User: A leucine in a loop of the Halobacterium intracellular proteinase inhibitor sits among several side chains of my minibinder.

Target: MLDASVTASVVDGDLELAFTVRNTGDEPVECSFRDGQRVDAVAERDDDSERDADEVWRYGDGRLFSMALGTETIPTGGEATFDATWHDPDPGEYRVRVWLAATDADASAETRVSVA

Starting binder: RRFRSVRFVDEDGNPWPEDIEAPTAAELLEAAARFPGAAGVFRFRKRDYDFLVELDADGNLRVIVRRR

How do they meet?

Expert: That is target Leu64, touched by the binder's first helix and second and third strands. The second strand also forms backbone hydrogen bonds with target Gly62, Phe65 and Met67. All structures and binding changes here are computed, not measured.

User: Call the best binder so far the reference. Is its Phe44Tyr mutant worth synthesizing for tighter binding?

Expert: No, it is predicted to bind worse. Binder Phe44 rests against target Gly62, Arg63 and Leu64. Tyrosine adds only a hydroxyl, but the mutant cannot be placed reliably, leaving the cause unclear.

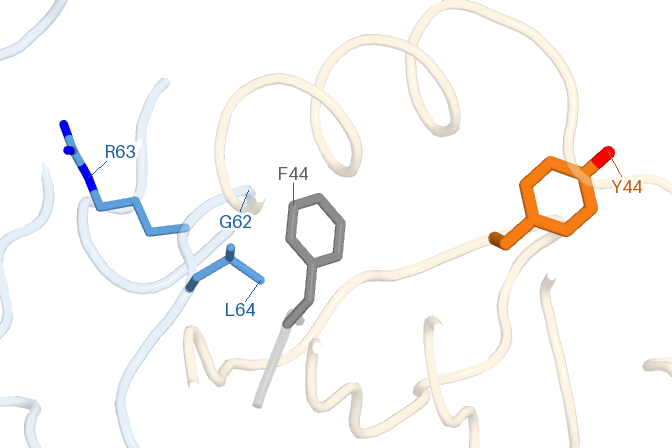
Phe44Tyr overlaid on the reference pose, with the old side chain gray, the new orange, and target Gly62, Arg63 and Leu64 blue. These views use one predicted model apiece and draw its polar contacts as dashes; the text follows the consensus of the predictions, so the two can differ.

User: Rate Ala31Leu as positive, negative or null for affinity.

Expert: Negative, by prediction. Binder Ala31, on the helix, touches target Arg63 and Leu64. Leucine may be too bulky there, though its placement is uncertain.

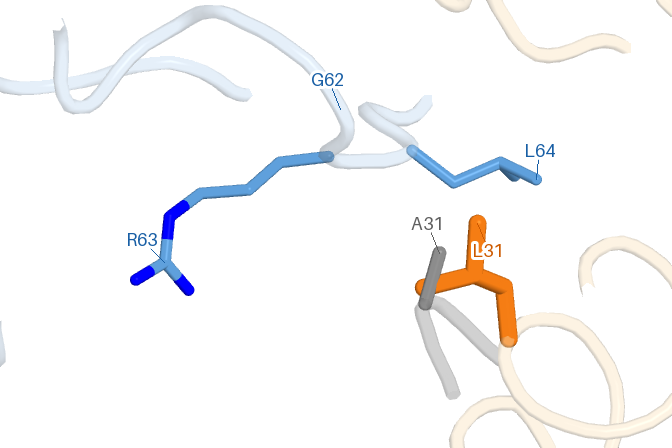
Ala31Leu beside target Gly62, Arg63 and Leu64.

User: Can Arg43Pro/Phe44Leu out-bind the reference?

Expert: No, it is expected to fall short. Binder Arg43 makes a salt bridge with target Asp35 and hydrogen bonds to Gln37 and the Phe65 backbone. Proline lacks both the charge and the backbone NH, while leucine removes the neighbouring ring. Either could explain why no dependable complex emerges.

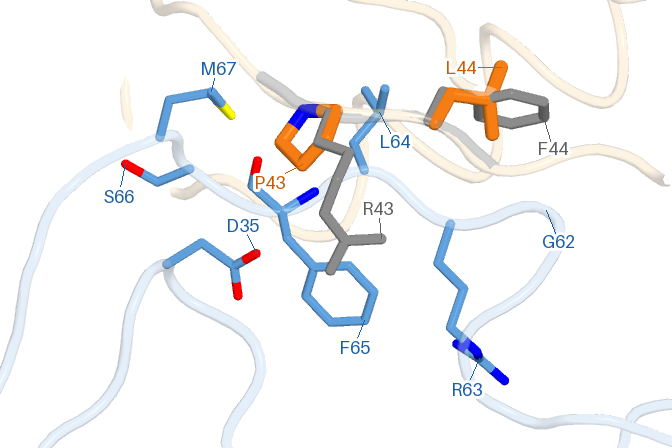
Arg43Pro/Phe44Leu on the reference pose, with target Asp35 and Gly62 through Met67.

User: Is Phe42Gln worth making?

Expert: No, weaker binding is predicted. Binder Phe42 lies against target Leu64, Phe65 and Ser66. Polar glutamine probably replaces that broad nonpolar face poorly, and the mutant's docking is unresolved.

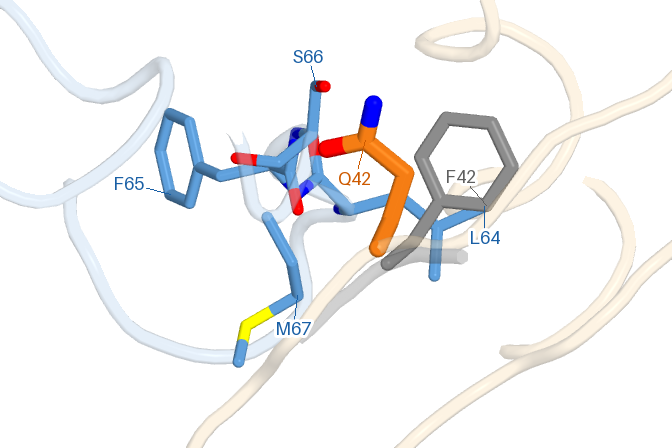
Phe42Gln on the reference pose, with target Leu64 through Met67.

User: How does Glu18Val rate?

Expert: Null, most likely, in the predictions. Neither side chain keeps a target contact from this binder loop, although binder Phe44 loses touch with target Arg63. The starting design remains the reference.

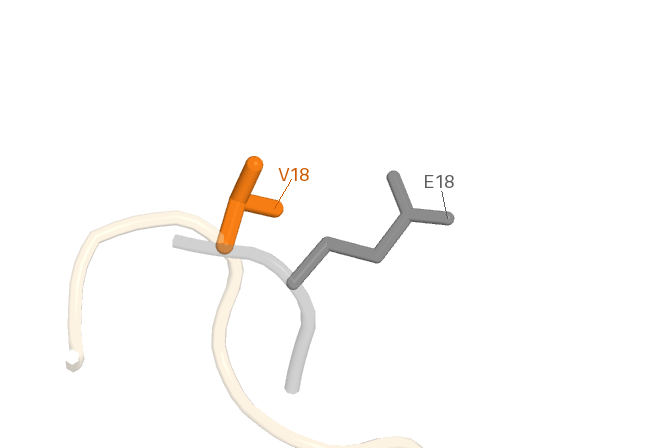
Glu18Val, with the old binder overlaid on the new pose and no target residue nearby.

User: Can Arg34Lys/Arg45Ile beat the reference?

Expert: No, its computed binding is worse. Binder Arg34 hydrogen-bonds to target His87, and binder Arg45 meets target Asp61 and the Gly62 backbone. Both also sit near target arginines. Losing useful polar contacts may outweigh any eased repulsion, but the new contacts are uncertain.

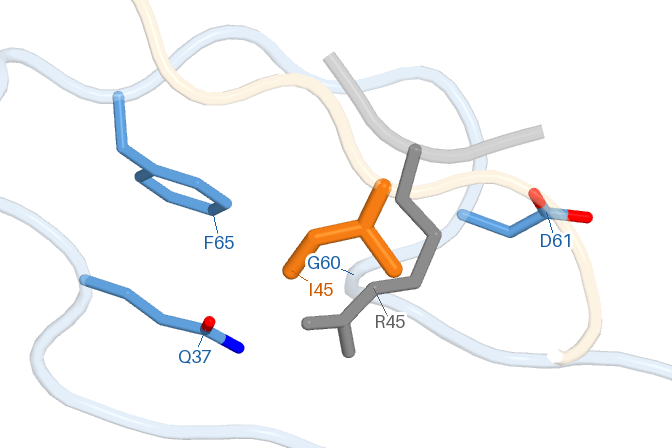
Arg45Ile with target Gln37, Gly60, Asp61 and Phe65.

User: Would Val53Gly be worth synthesizing?

Expert: No, it is modelled to bind worse, with no settled arrangement. Binder Val53 reaches target Leu64 from the third strand. Glycine removes that nonpolar side chain and may also loosen the strand.

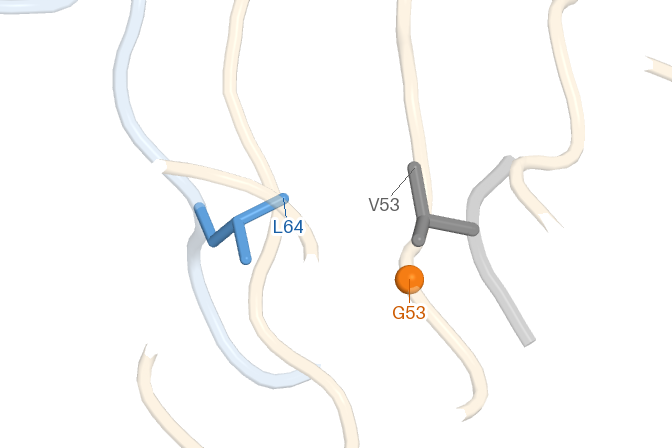
Val53Gly on the reference pose, with target Leu64.

User: Positive, negative or null for Phe44Arg/Arg45Tyr?

Expert: Negative, the predictions suggest. A charge replaces the ring against target Leu64, while the positive charge beside target Asp61 disappears. Both seem poor chemical matches, but their effects cannot be separated and the geometry is doubtful.

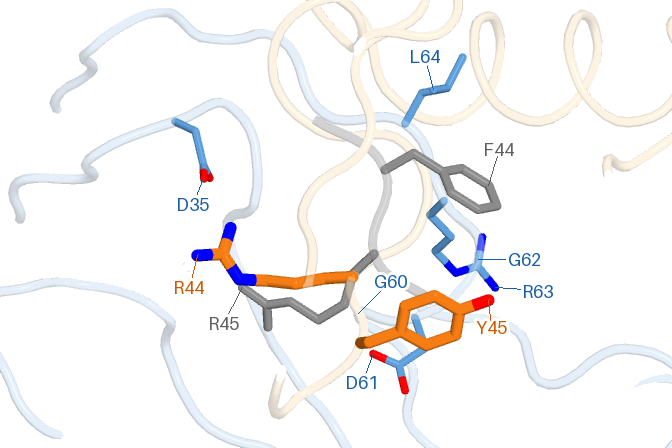
Phe44Arg/Arg45Tyr on the reference pose, with target Asp35 and Gly60 through Leu64.

User: Can Ala32Val/Arg47His out-bind the reference?

Expert: Yes, it is predicted to, and it becomes the reference. Binder Ala32 only grazes target Leu64, whereas the larger valine packs against it. Binder His47 brushes target Asp61, where arginine has no lasting contact. Binder Arg34 gains a hydrogen bond to the target Gly62 backbone and binder Arg45 a salt bridge with target Asp61, while binder Phe44 leaves target Arg63. Better nonpolar packing may help, but neither mutation is tested alone.

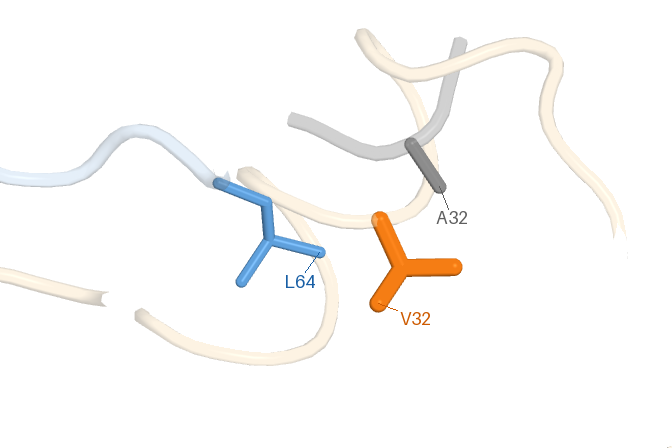
Ala32Val beside target Leu64.

User: Is Val32Leu/Arg43Asp worth making?

Expert: No, expected binding is far worse, with no trustworthy pose. Aspartate puts a negative charge where arginine pairs with target Asp35, plausibly turning attraction into repulsion. Leucine might also crowd target Leu64 where valine fits.

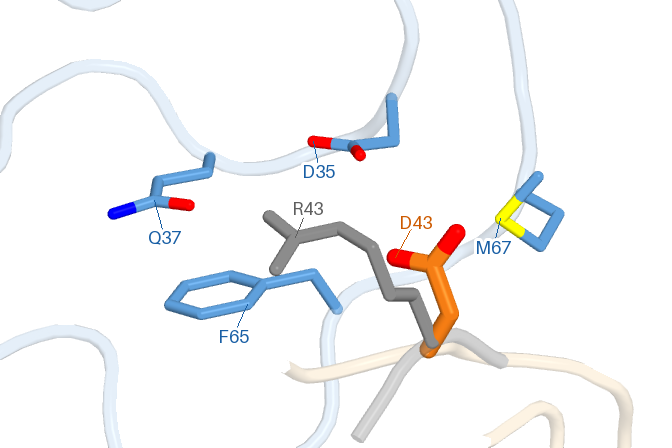
Arg43Asp on the reference pose, with target Asp35, Gln37, Phe65 and Met67.

User: Rate Phe44Tyr on this reference.

Expert: Null, by prediction, so phenylalanine stays. Both rings contact target Gly62 and Leu64. Binder Phe35 gains contact with target Leu64, while the recently gained hydrogen bond and salt bridge disappear. Tolerance of the hydroxyl apparently depends on the surrounding sequence.

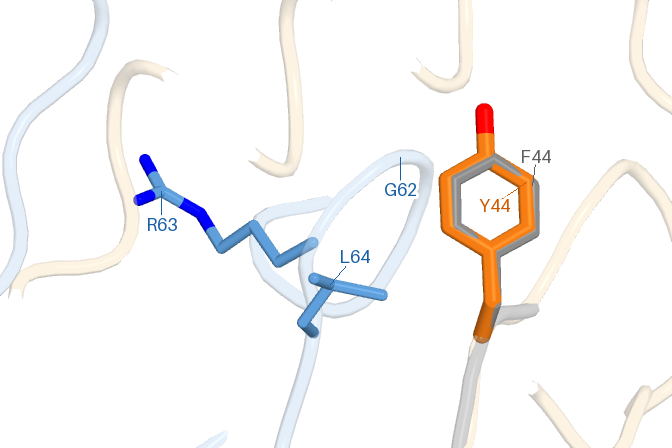
Phe44Tyr beside target Gly62, Arg63 and Leu64.

User: Can Phe42Ile bind more tightly than the reference?

Expert: No, it is predicted to fall far short, and its placement is unreliable. Isoleucine is nonpolar, yet loses as glutamine does. Spanning target Leu64, Phe65 and Ser66 probably takes the ring's size and flat shape.

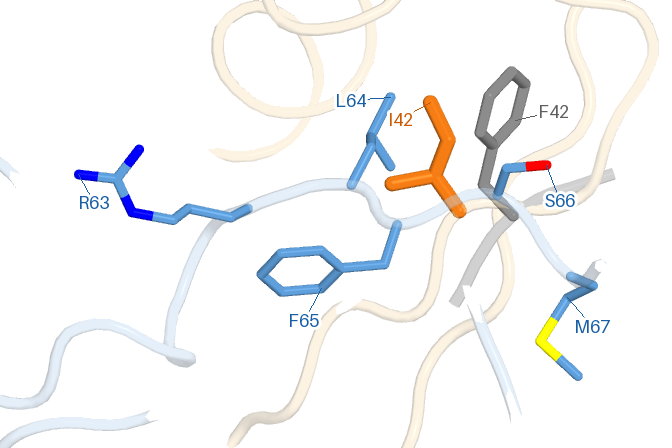
Phe42Ile on the reference pose, with target Arg63 through Met67.

User: Does Phe44Leu/Arg45Glu merit synthesis?

Expert: No, computed binding is much weaker. Glutamate cannot keep arginine's salt bridge with target Asp61 and may repel it, despite target Arg58 nearby. Leucine may also cover target Gly62 and Leu64 less well. No clear pose confirms either idea.

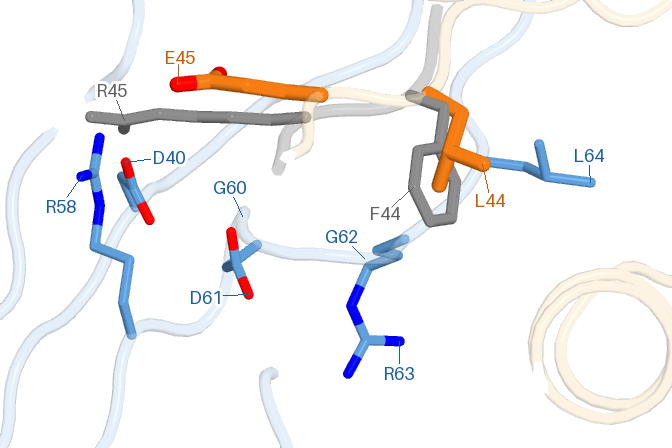
Phe44Leu/Arg45Glu with target Asp40, Arg58 and Gly60 through Leu64.

User: What is the rating for Arg43Trp/Phe44Val?

Expert: Strongly negative, as modelled. Tryptophan cannot form the salt bridge with target Asp35, and valine offers target Leu64 less surface than phenylalanine. Either loss could matter, though the mutant's contacts are unresolved.

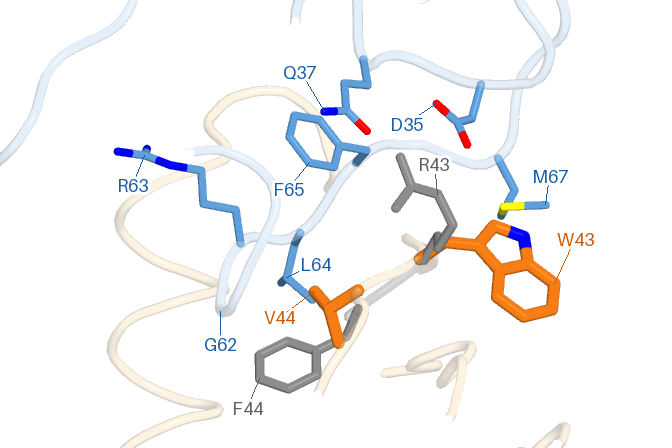
Arg43Trp/Phe44Val on the reference pose, with target residues including Asp35, Gln37 and Leu64.

User: Can Val41Ala/Phe44Lys beat the reference?

Expert: No, it is expected to fall far behind, without a convincing pose. Binder Val41 meets target Met67 through packing and a backbone hydrogen bond. Alanine could keep the bond but probably packs less well, while lysine brings charge toward nonpolar target Leu64.

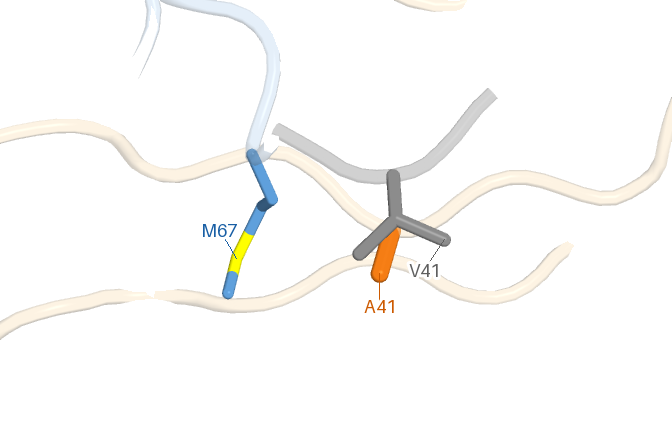
Val41Ala beside target Met67.

User: Is Glu21Leu worth synthesizing?

Expert: Yes, likely so: predicted binding is far better, making it the reference. Neither residue holds a target contact from this binder loop. Binder Arg43 gains packing against target Phe65, and binder Phe44 against target Arg63. Binder Arg34 leaves the like charge of target Arg63 but loses its bond to Gly62, and binder Arg45 stops packing against target Asp61. These shifts do not clearly explain so large a gain.

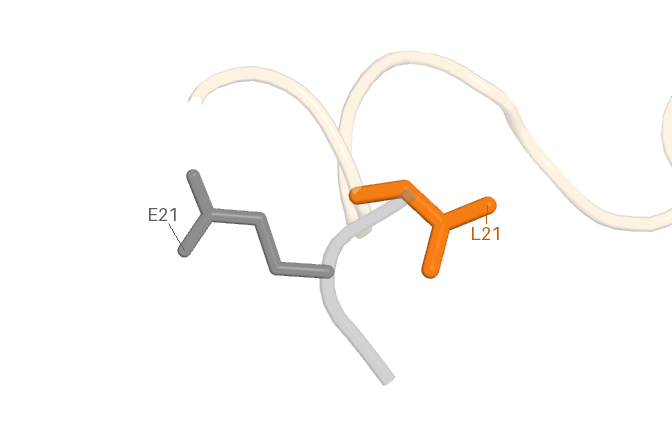
Glu21Leu, with the old binder overlaid on the new pose and no target residue nearby.

User: Rate Leu28Ala/His47Arg.

Expert: Positive, by prediction, and both mutations are kept. Binder Leu28 skims target Leu64, whereas alanine has no persistent contact, nor does either residue at binder position 47. Binder Ala31 gains packing against target Leu64, so the helix may settle differently, but neither mutation can take sole credit.

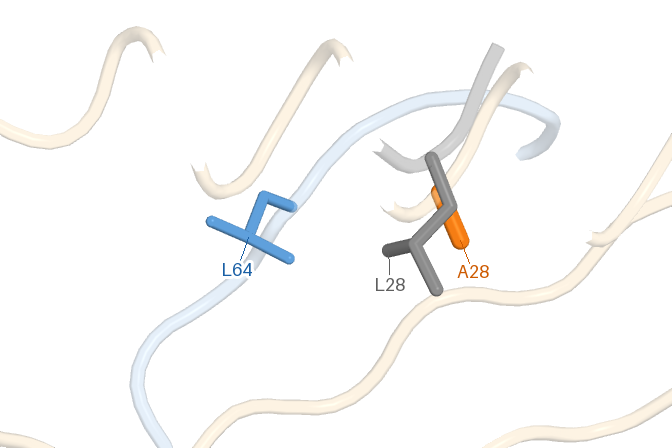
Leu28Ala with target Leu64.

User: Which design is best overall?

Expert: The Glu21Leu/Leu28Ala/Ala32Val mutant, with binder Arg47 restored, is predicted to bind far better than the start: RRFRSVRFVDEDGNPWPEDILAPTAAEALEAVARFPGAAGVFRFRKRDYDFLVELDADGNLRVIVRRR

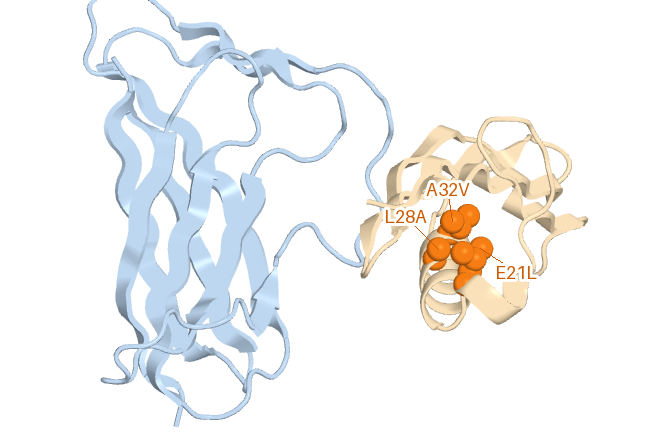
The final complex, with the target pale blue, the binder pale orange, and the Glu21Leu, Leu28Ala and Ala32Val side chains as orange spheres.

User: What does this target want from a binder?

Expert: The predictions favor a strand that bonds to the backbone of target Gly62, Phe65 and Met67, with nonpolar cover for target Leu64 from small binder Ala31 and Val32 and aromatic Phe42 and Phe44. They favor keeping binder Val41 against target Met67, and positively charged binder Arg43 by target Asp35 and Gln37. In the final model, binder Lys46 also touches target Gly62 and binder Arg68 pairs with target Asp61, though neither is tested. Binder Leu21 is favored for unclear reasons.

In the binder, they disfavor leucine at 31, glycine at 53 and losing the ring at 42. Judging only from paired mutations, they also argue against nonaromatic residues at 44 and against replacing Arg43 or Arg45, particularly with acidic side chains facing the target's aspartates.